The starting design was a 94-residue helical minibinder, modelled against a DNA ligase sequence that may represent just one domain of the enzyme.

Target: MNRDLAYALIERRRRQILVHSILYYKLDRPLIADHVYDKWAQELIRLQTDYPDIAAHVGYHDEAFQSFTSSTGFDLPLDDPAANRVARDLLTYSERTTK

Starting design: SEEKKREELFKDARNFLALVKALPFEEMSEEELRKFLESGLSILKRLSKEEQVEFVKLLARALGVLPKSEEEIRKMSREEIKEYFKELIKEAAQ

The binder docked mainly through the end of its first helix and the following loop. Its L19 lay against target D89, L90 and Y93, A22 against V19, P24 against I32 and W40, and E27 against V36. Binder K21 sat close to the like-charged target R15, while F36 in the second helix met Y93 and L63 in the third made a backbone hydrogen bond to R12. All structures and binding outcomes here were computed, not measured.

## Candidate 1: R61→T

R61→T was predicted to perform about as well as the running best, at this point the starting design. R61, in the binder's third helix, had only grazed target E11, and threonine made no steady contact, so there was apparently little to lose. R61 stayed.

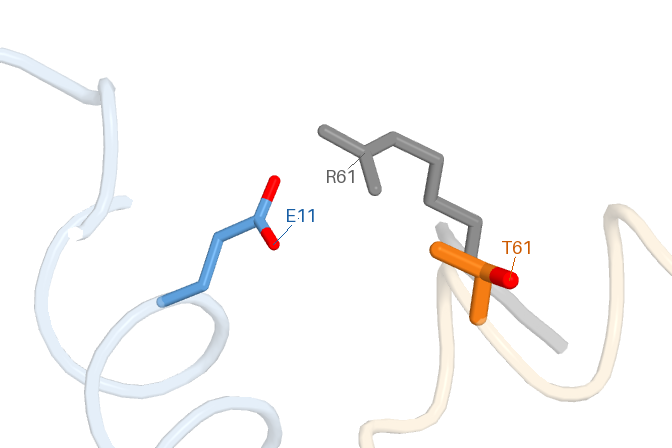
R61→T beside target E11, with the old side chain gray, the new one orange and target residues blue. Each close-up shows one of several predicted models, with close polar atoms joined by dashes; some don't hold up in repeat predictions, and the text doesn't count them.

## Candidate 2: A18→I + S39→E

Carrying A18→I + S39→E, the binder had a stronger predicted interaction than the running best. In the first helix, isoleucine settled against target V86, which alanine had scarcely reached. In the second, glutamate formed a salt bridge with target R96 where serine had no lasting contact. Either could have helped, and both were kept.

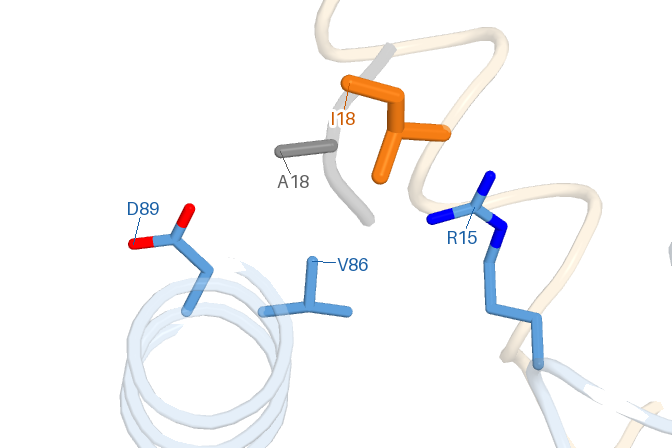
A18→I with target R15, V86 and D89.

## Candidate 3: L19→F + A22→L

The L19→F + A22→L variant, modelled on the target, looked like a far stronger binder. F19 retained target D89 and L90 and also reached Y93. L22 kept the backbone hydrogen bond to H20 while nestling among R15, Q16, V19 and L90. Nearby, binder K21 gained backbone hydrogen bonds to R12 and Q16, though L23 loosened. The larger hydrophobic side chains probably filled the space between target helices better. The pair was carried forward.

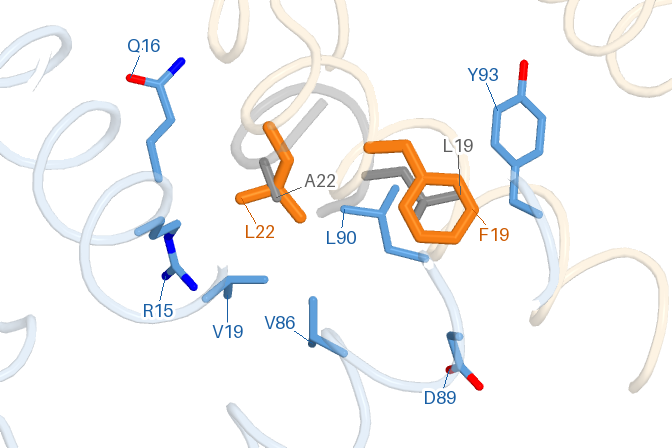
L19→F + A22→L among target R15, Q16, V19, L90 and Y93.

## Candidate 4: L22→N + P24→S

With L22→N + P24→S, the predicted association deteriorated sharply. No reliable pose emerged. The substitutions replaced the leucine touching target V19 and L90 and the proline touching I32 and W40 with polar residues, plausibly stripping out much of the hydrophobic anchoring. Neither was kept.

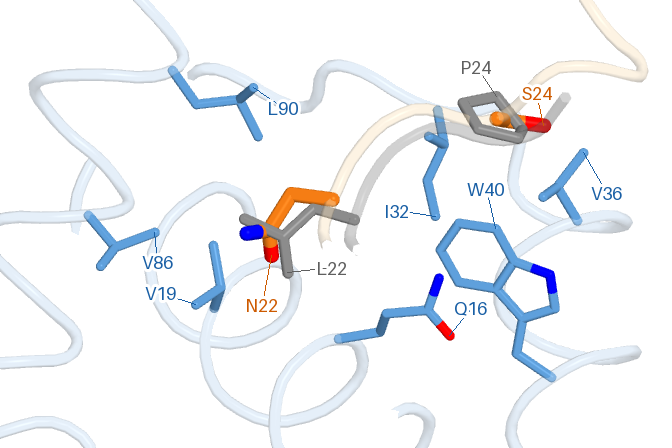
L22→N + P24→S near target V19, I32, W40 and L90.

## Candidate 5: N15→F

N15→F was predicted to underperform the running best. Both side chains at this first-helix position merely brushed target D89, so the ring found nothing useful to cover. Hydrogen bonds from binder V20 to R12 and K35 to T97 disappeared while one from L63 to R12 returned, suggesting an unhelpful shift. N15 stayed.

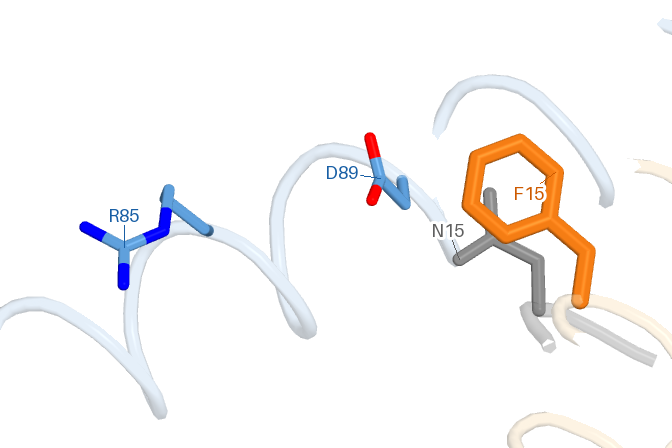
N15→F beside target R85 and D89.

## Candidate 6: K35→L + F36→M

Carrying K35→L + F36→M, the binder interacted more weakly in the prediction. L35 still touched target T97 but could not replace lysine's hydrogen bond to its backbone, and M36 largely lost the contact F36 had with Y93. Either second-helix loss could have mattered, and the pair was dropped.

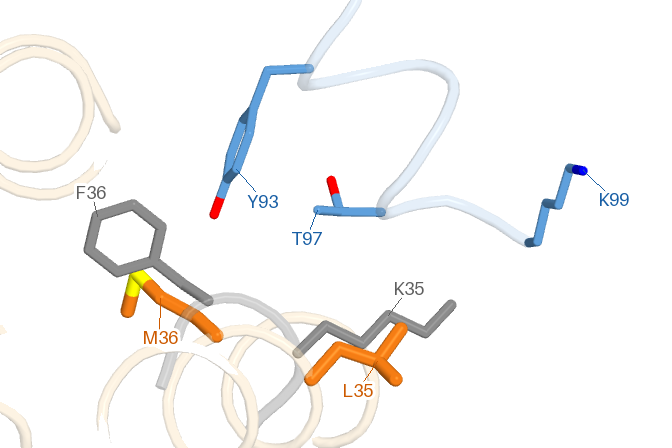
K35→L + F36→M near target Y93, T97 and K99.

## Candidate 7: I18→R

The modelled I18→R variant appeared to be a much weaker binder. Arginine made a salt bridge with target D89 but gave up isoleucine's contact with V86, and binder L22 lost touch with Q16. An exposed ion pair, competing with water, was probably poor compensation for that packing. I18 stayed.

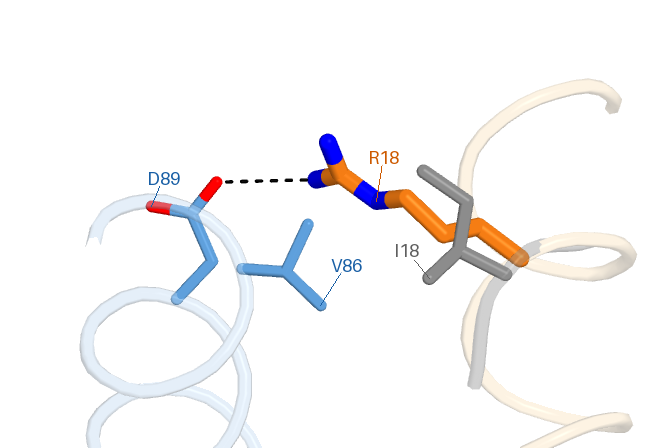
I18→R with target V86 and D89.

## Candidate 8: L23→D + E39→S

With L23→D + E39→S, the predicted association worsened greatly, and the binder could not be placed with confidence. Loop residue L23 had lightly touched several target residues, including W40, L90 and Y93, an awkward setting for a carboxylate. E39→S also removed the salt bridge to R96, so the cause was not isolated. Both were discarded.

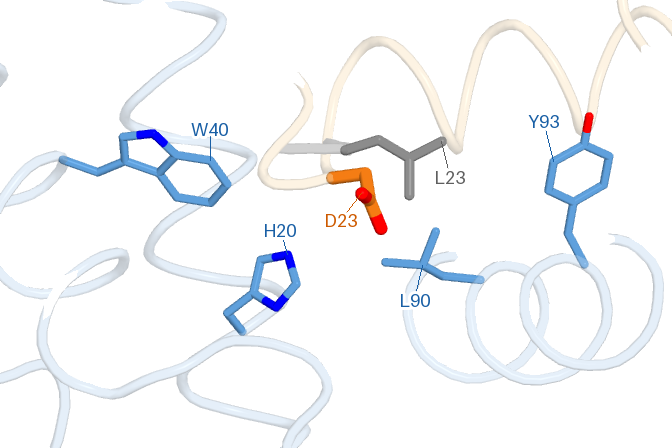
L23→D near target H20, W40, L90 and Y93.

## Candidate 9: V20→W + L23→W

V20→W + L23→W was predicted to fall far short of the running best. There was no dependable pose to inspect. Binder V20 had made a backbone hydrogen bond to target R12, and L23 sat beside the L22 anchor, so the bulky indoles may have prevented a close approach. Neither was retained.

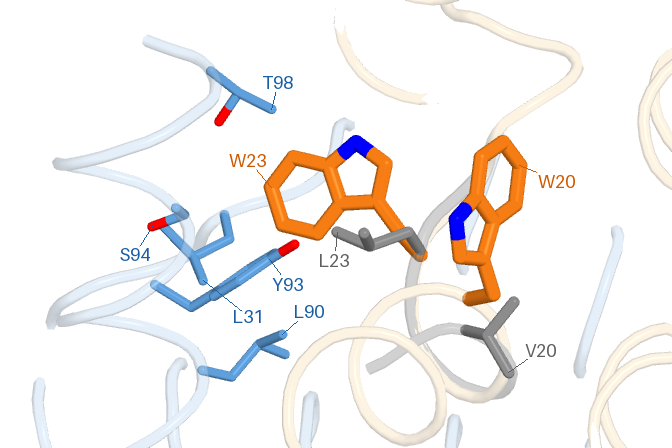
V20→W + L23→W with target L31, L90 and Y93.

## Candidate 10: E26→M

Carrying E26→M, the binder formed a weaker predicted interaction than the running best. Glutamate in this loop had been loosely near target K39 and W40, whereas methionine lay against Y93 in a different overall pose. The acid may have helped orient the loop, and it stayed.

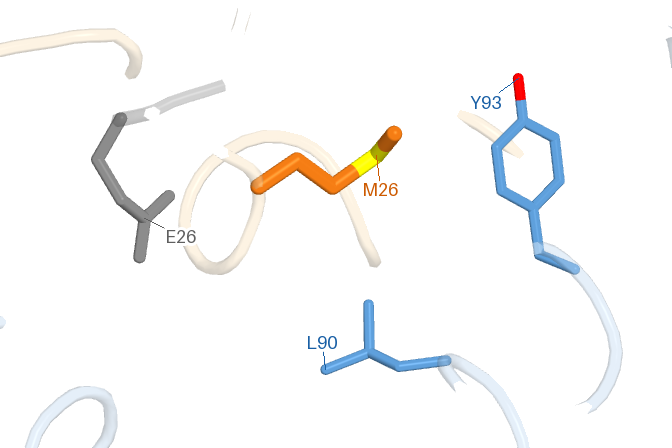
E26→M near target L90 and Y93, with the old binder laid onto the new pose.

## Candidate 11: N15→F + K21→F

The N15→F + K21→F variant was a far weaker binder in the model. F15 again only skimmed target D89. F21 kept the backbone hydrogen bonds and lay across E11, R12 and R15, but lysine's salt bridge to E11 was gone, although binder R61 picked one up. Since N15→F alone had cost less, the ring at 21 probably added harm on this charged surface. Both were dropped.

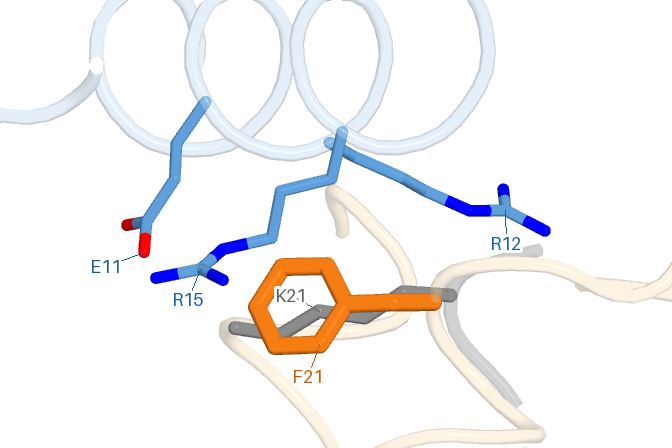
K21→F against target E11, R12 and R15.

## Candidate 12: G64→A

With G64→A, the predicted association improved. Glycine, in the loop after the third helix, had hardly reached target L5, while alanine's methyl tucked against A8 and L9, apparently filling a small hydrophobic gap. Binder L63 regained its backbone hydrogen bond to R12. The E39 salt bridge to R96 vanished, suggesting it was dispensable. A64 joined the running best.

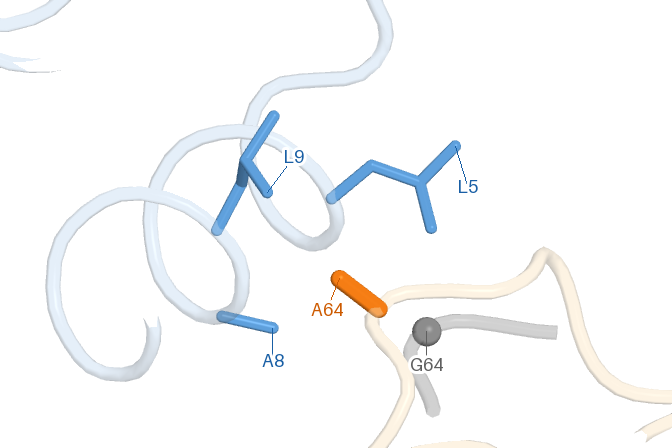
G64→A with target L5, A8 and L9.

## Candidate 13: K21→D

K21→D was predicted to do far worse than the running best. Aspartate turned the like-charge encounter with target R15 into a salt bridge, but the backbone hydrogen bonds from binder positions 20 and 21 to R12 were lost. Those may have mattered more, and the acid may also have been unwelcome near target E11. K21 stayed.

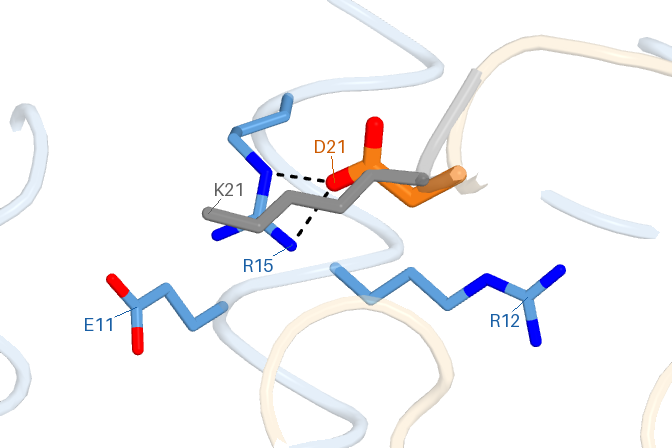
K21→D with target E11, R12 and R15.

## Candidate 14: F25→L

Carrying F25→L, the binder had a stronger computed interaction. Both residues at this loop position made only glancing contact with target R12, so local contacts did not explain the gain. Binder E39 acquired a hydrogen bond to Y93, perhaps through a small repositioning. L25 was carried forward.

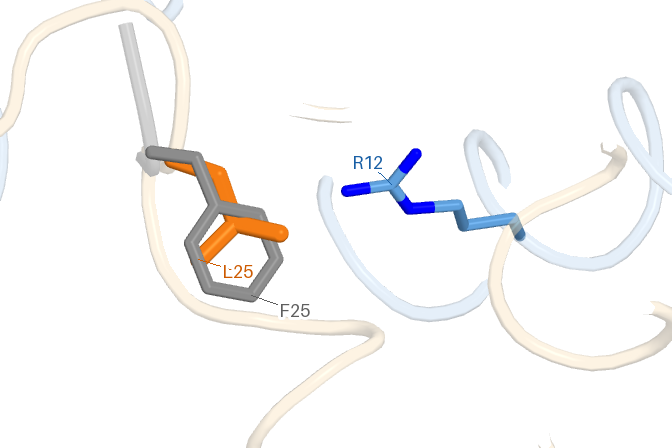
F25→L beside target R12.

## Candidate 15: E39→D

The modelled E39→D variant seemed about equal as a binder. The shorter acid preserved the hydrogen bond to target Y93 while giving up glutamate's packing against it, suggesting the packing added little. E39 stayed.

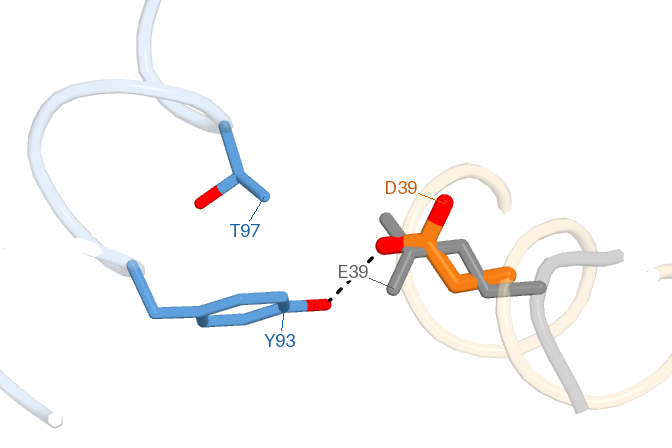
E39→D near target Y93 and T97.

## Candidate 16: L22→T + V65→Y

With L22→T + V65→Y, the predicted association fell steeply. Threonine kept target R15 and the backbone hydrogen bond to H20 but lost Q16, V19 and L90, and binder K21 lost its backbone hydrogen bonds. Loop residue 65 stayed marginal to target L5. The smaller anchor was the likelier cause, though it was not tested alone. The pair was dropped.

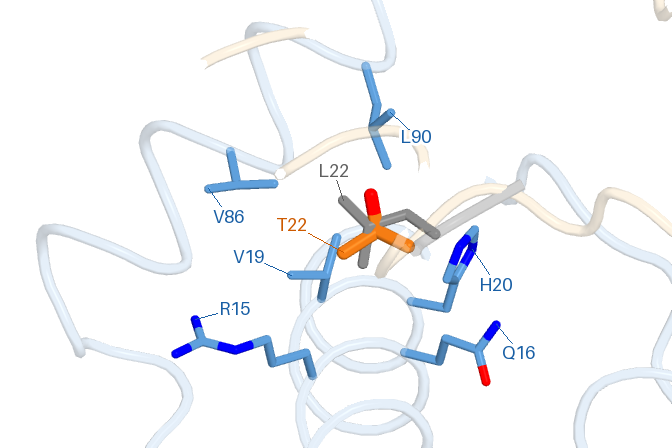
L22→T among target R15, Q16, V19, H20 and L90.

## Candidate 17: E26→D

E26→D was predicted to roughly match the running best. By now E26 had a salt bridge with target K39 and a hydrogen bond to W40, and aspartate kept only the salt bridge. Taken with the methionine result, this suggested that charge mattered more than reach. E26 stayed.

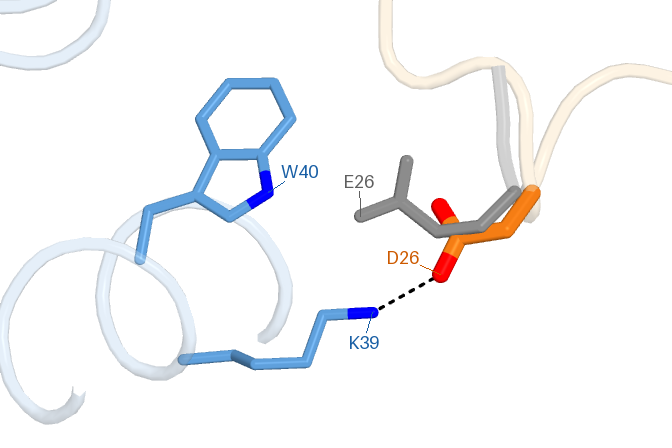
E26→D with target K39 and W40.

## Candidate 18: V20→S + K21→Q

Carrying V20→S + K21→Q, the binder formed a stronger predicted interaction than the running best. S20 made a backbone hydrogen bond to target R12, which valine had by then only brushed. Q21 shed lysine's packing but kept the backbone hydrogen bonds to R12 and Q16, without a positive charge beside R15. Binder E26 also settled onto W40, while F36 left Y93. Relieved repulsion and better backbone contact could each have contributed, and both substitutions were kept.

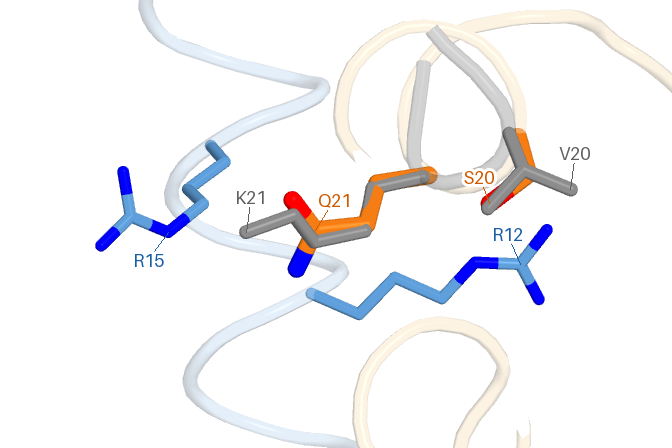
V20→S + K21→Q with target R12 and R15.

## Candidate 19: I18→V + L23→F

The I18→V + L23→F variant looked like a weaker binder in the model. Valine, like isoleucine at this stage, touched target V86 only lightly. F23 traded leucine's contact with L90 for L31 and I32, and binder E26 stopped resting against W40. The ring may have displaced the loop, but the substitutions were not separated. Neither was kept.

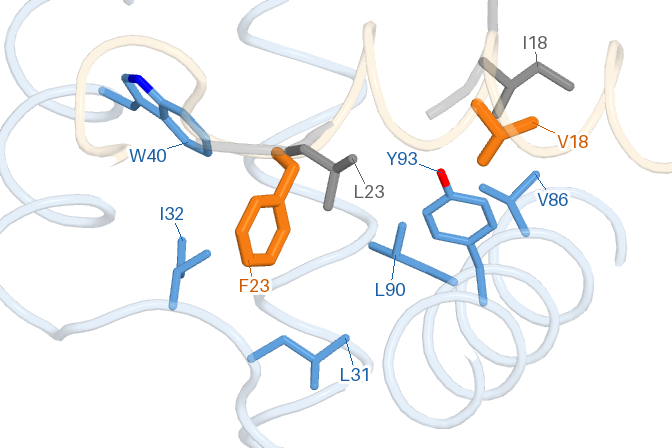
I18→V + L23→F near target L31, I32, W40, V86 and L90.

## The final design and what the target favors

The best design overall was candidate 18, carrying A18→I + L19→F + V20→S + K21→Q + A22→L + F25→L + S39→E + G64→A. It had a confidently modelled interface and was predicted to bind far better than the start.

Final design: SEEKKREELFKDARNFLIFSQLLPLEEMSEEELRKFLEEGLSILKRLSKEEQVEFVKLLARALAVLPKSEEEIRKMSREEIKEYFKELIKEAAQ

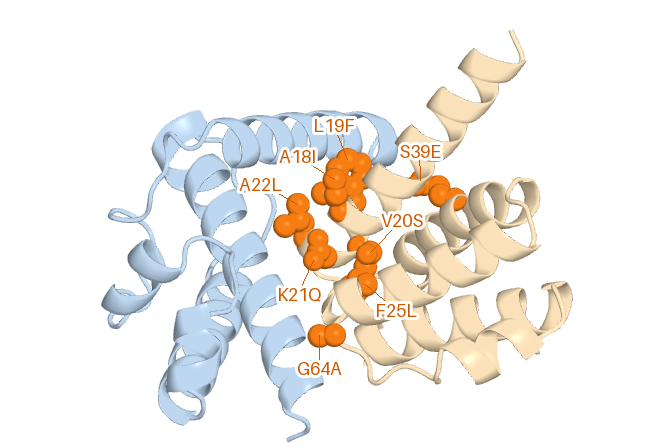
The final complex, with the target pale blue, the binder pale orange and side chains that differ from the start as orange spheres.

The predictions favored a hydrophobic center: binder F19 over target L90 and Y93, L22 among R15, Q16, V19 and L90, L23 beside L90, and P24 against I32 and W40. Much of that evidence came from paired substitutions, so individual shares remained uncertain. Around the center, they favored isoleucine at 18 near V86, leucine over phenylalanine at 25, and alanine at 64 against A8 and L9.

Along the polar edge, the models favored neutral, polar residues at 20 and 21 with backbone hydrogen bonds to target R12 and Q16 intact. An acid suited position 26, facing K39, and either acid served at 39, facing Y93.

They disfavored small polar residues at 22 and 24, an acid or large ring at 23, and phenylalanine at 15 or 21. They also weighed against salt bridges gained at the expense of packing or backbone hydrogen bonds, as with arginine at 18 and aspartate at 21.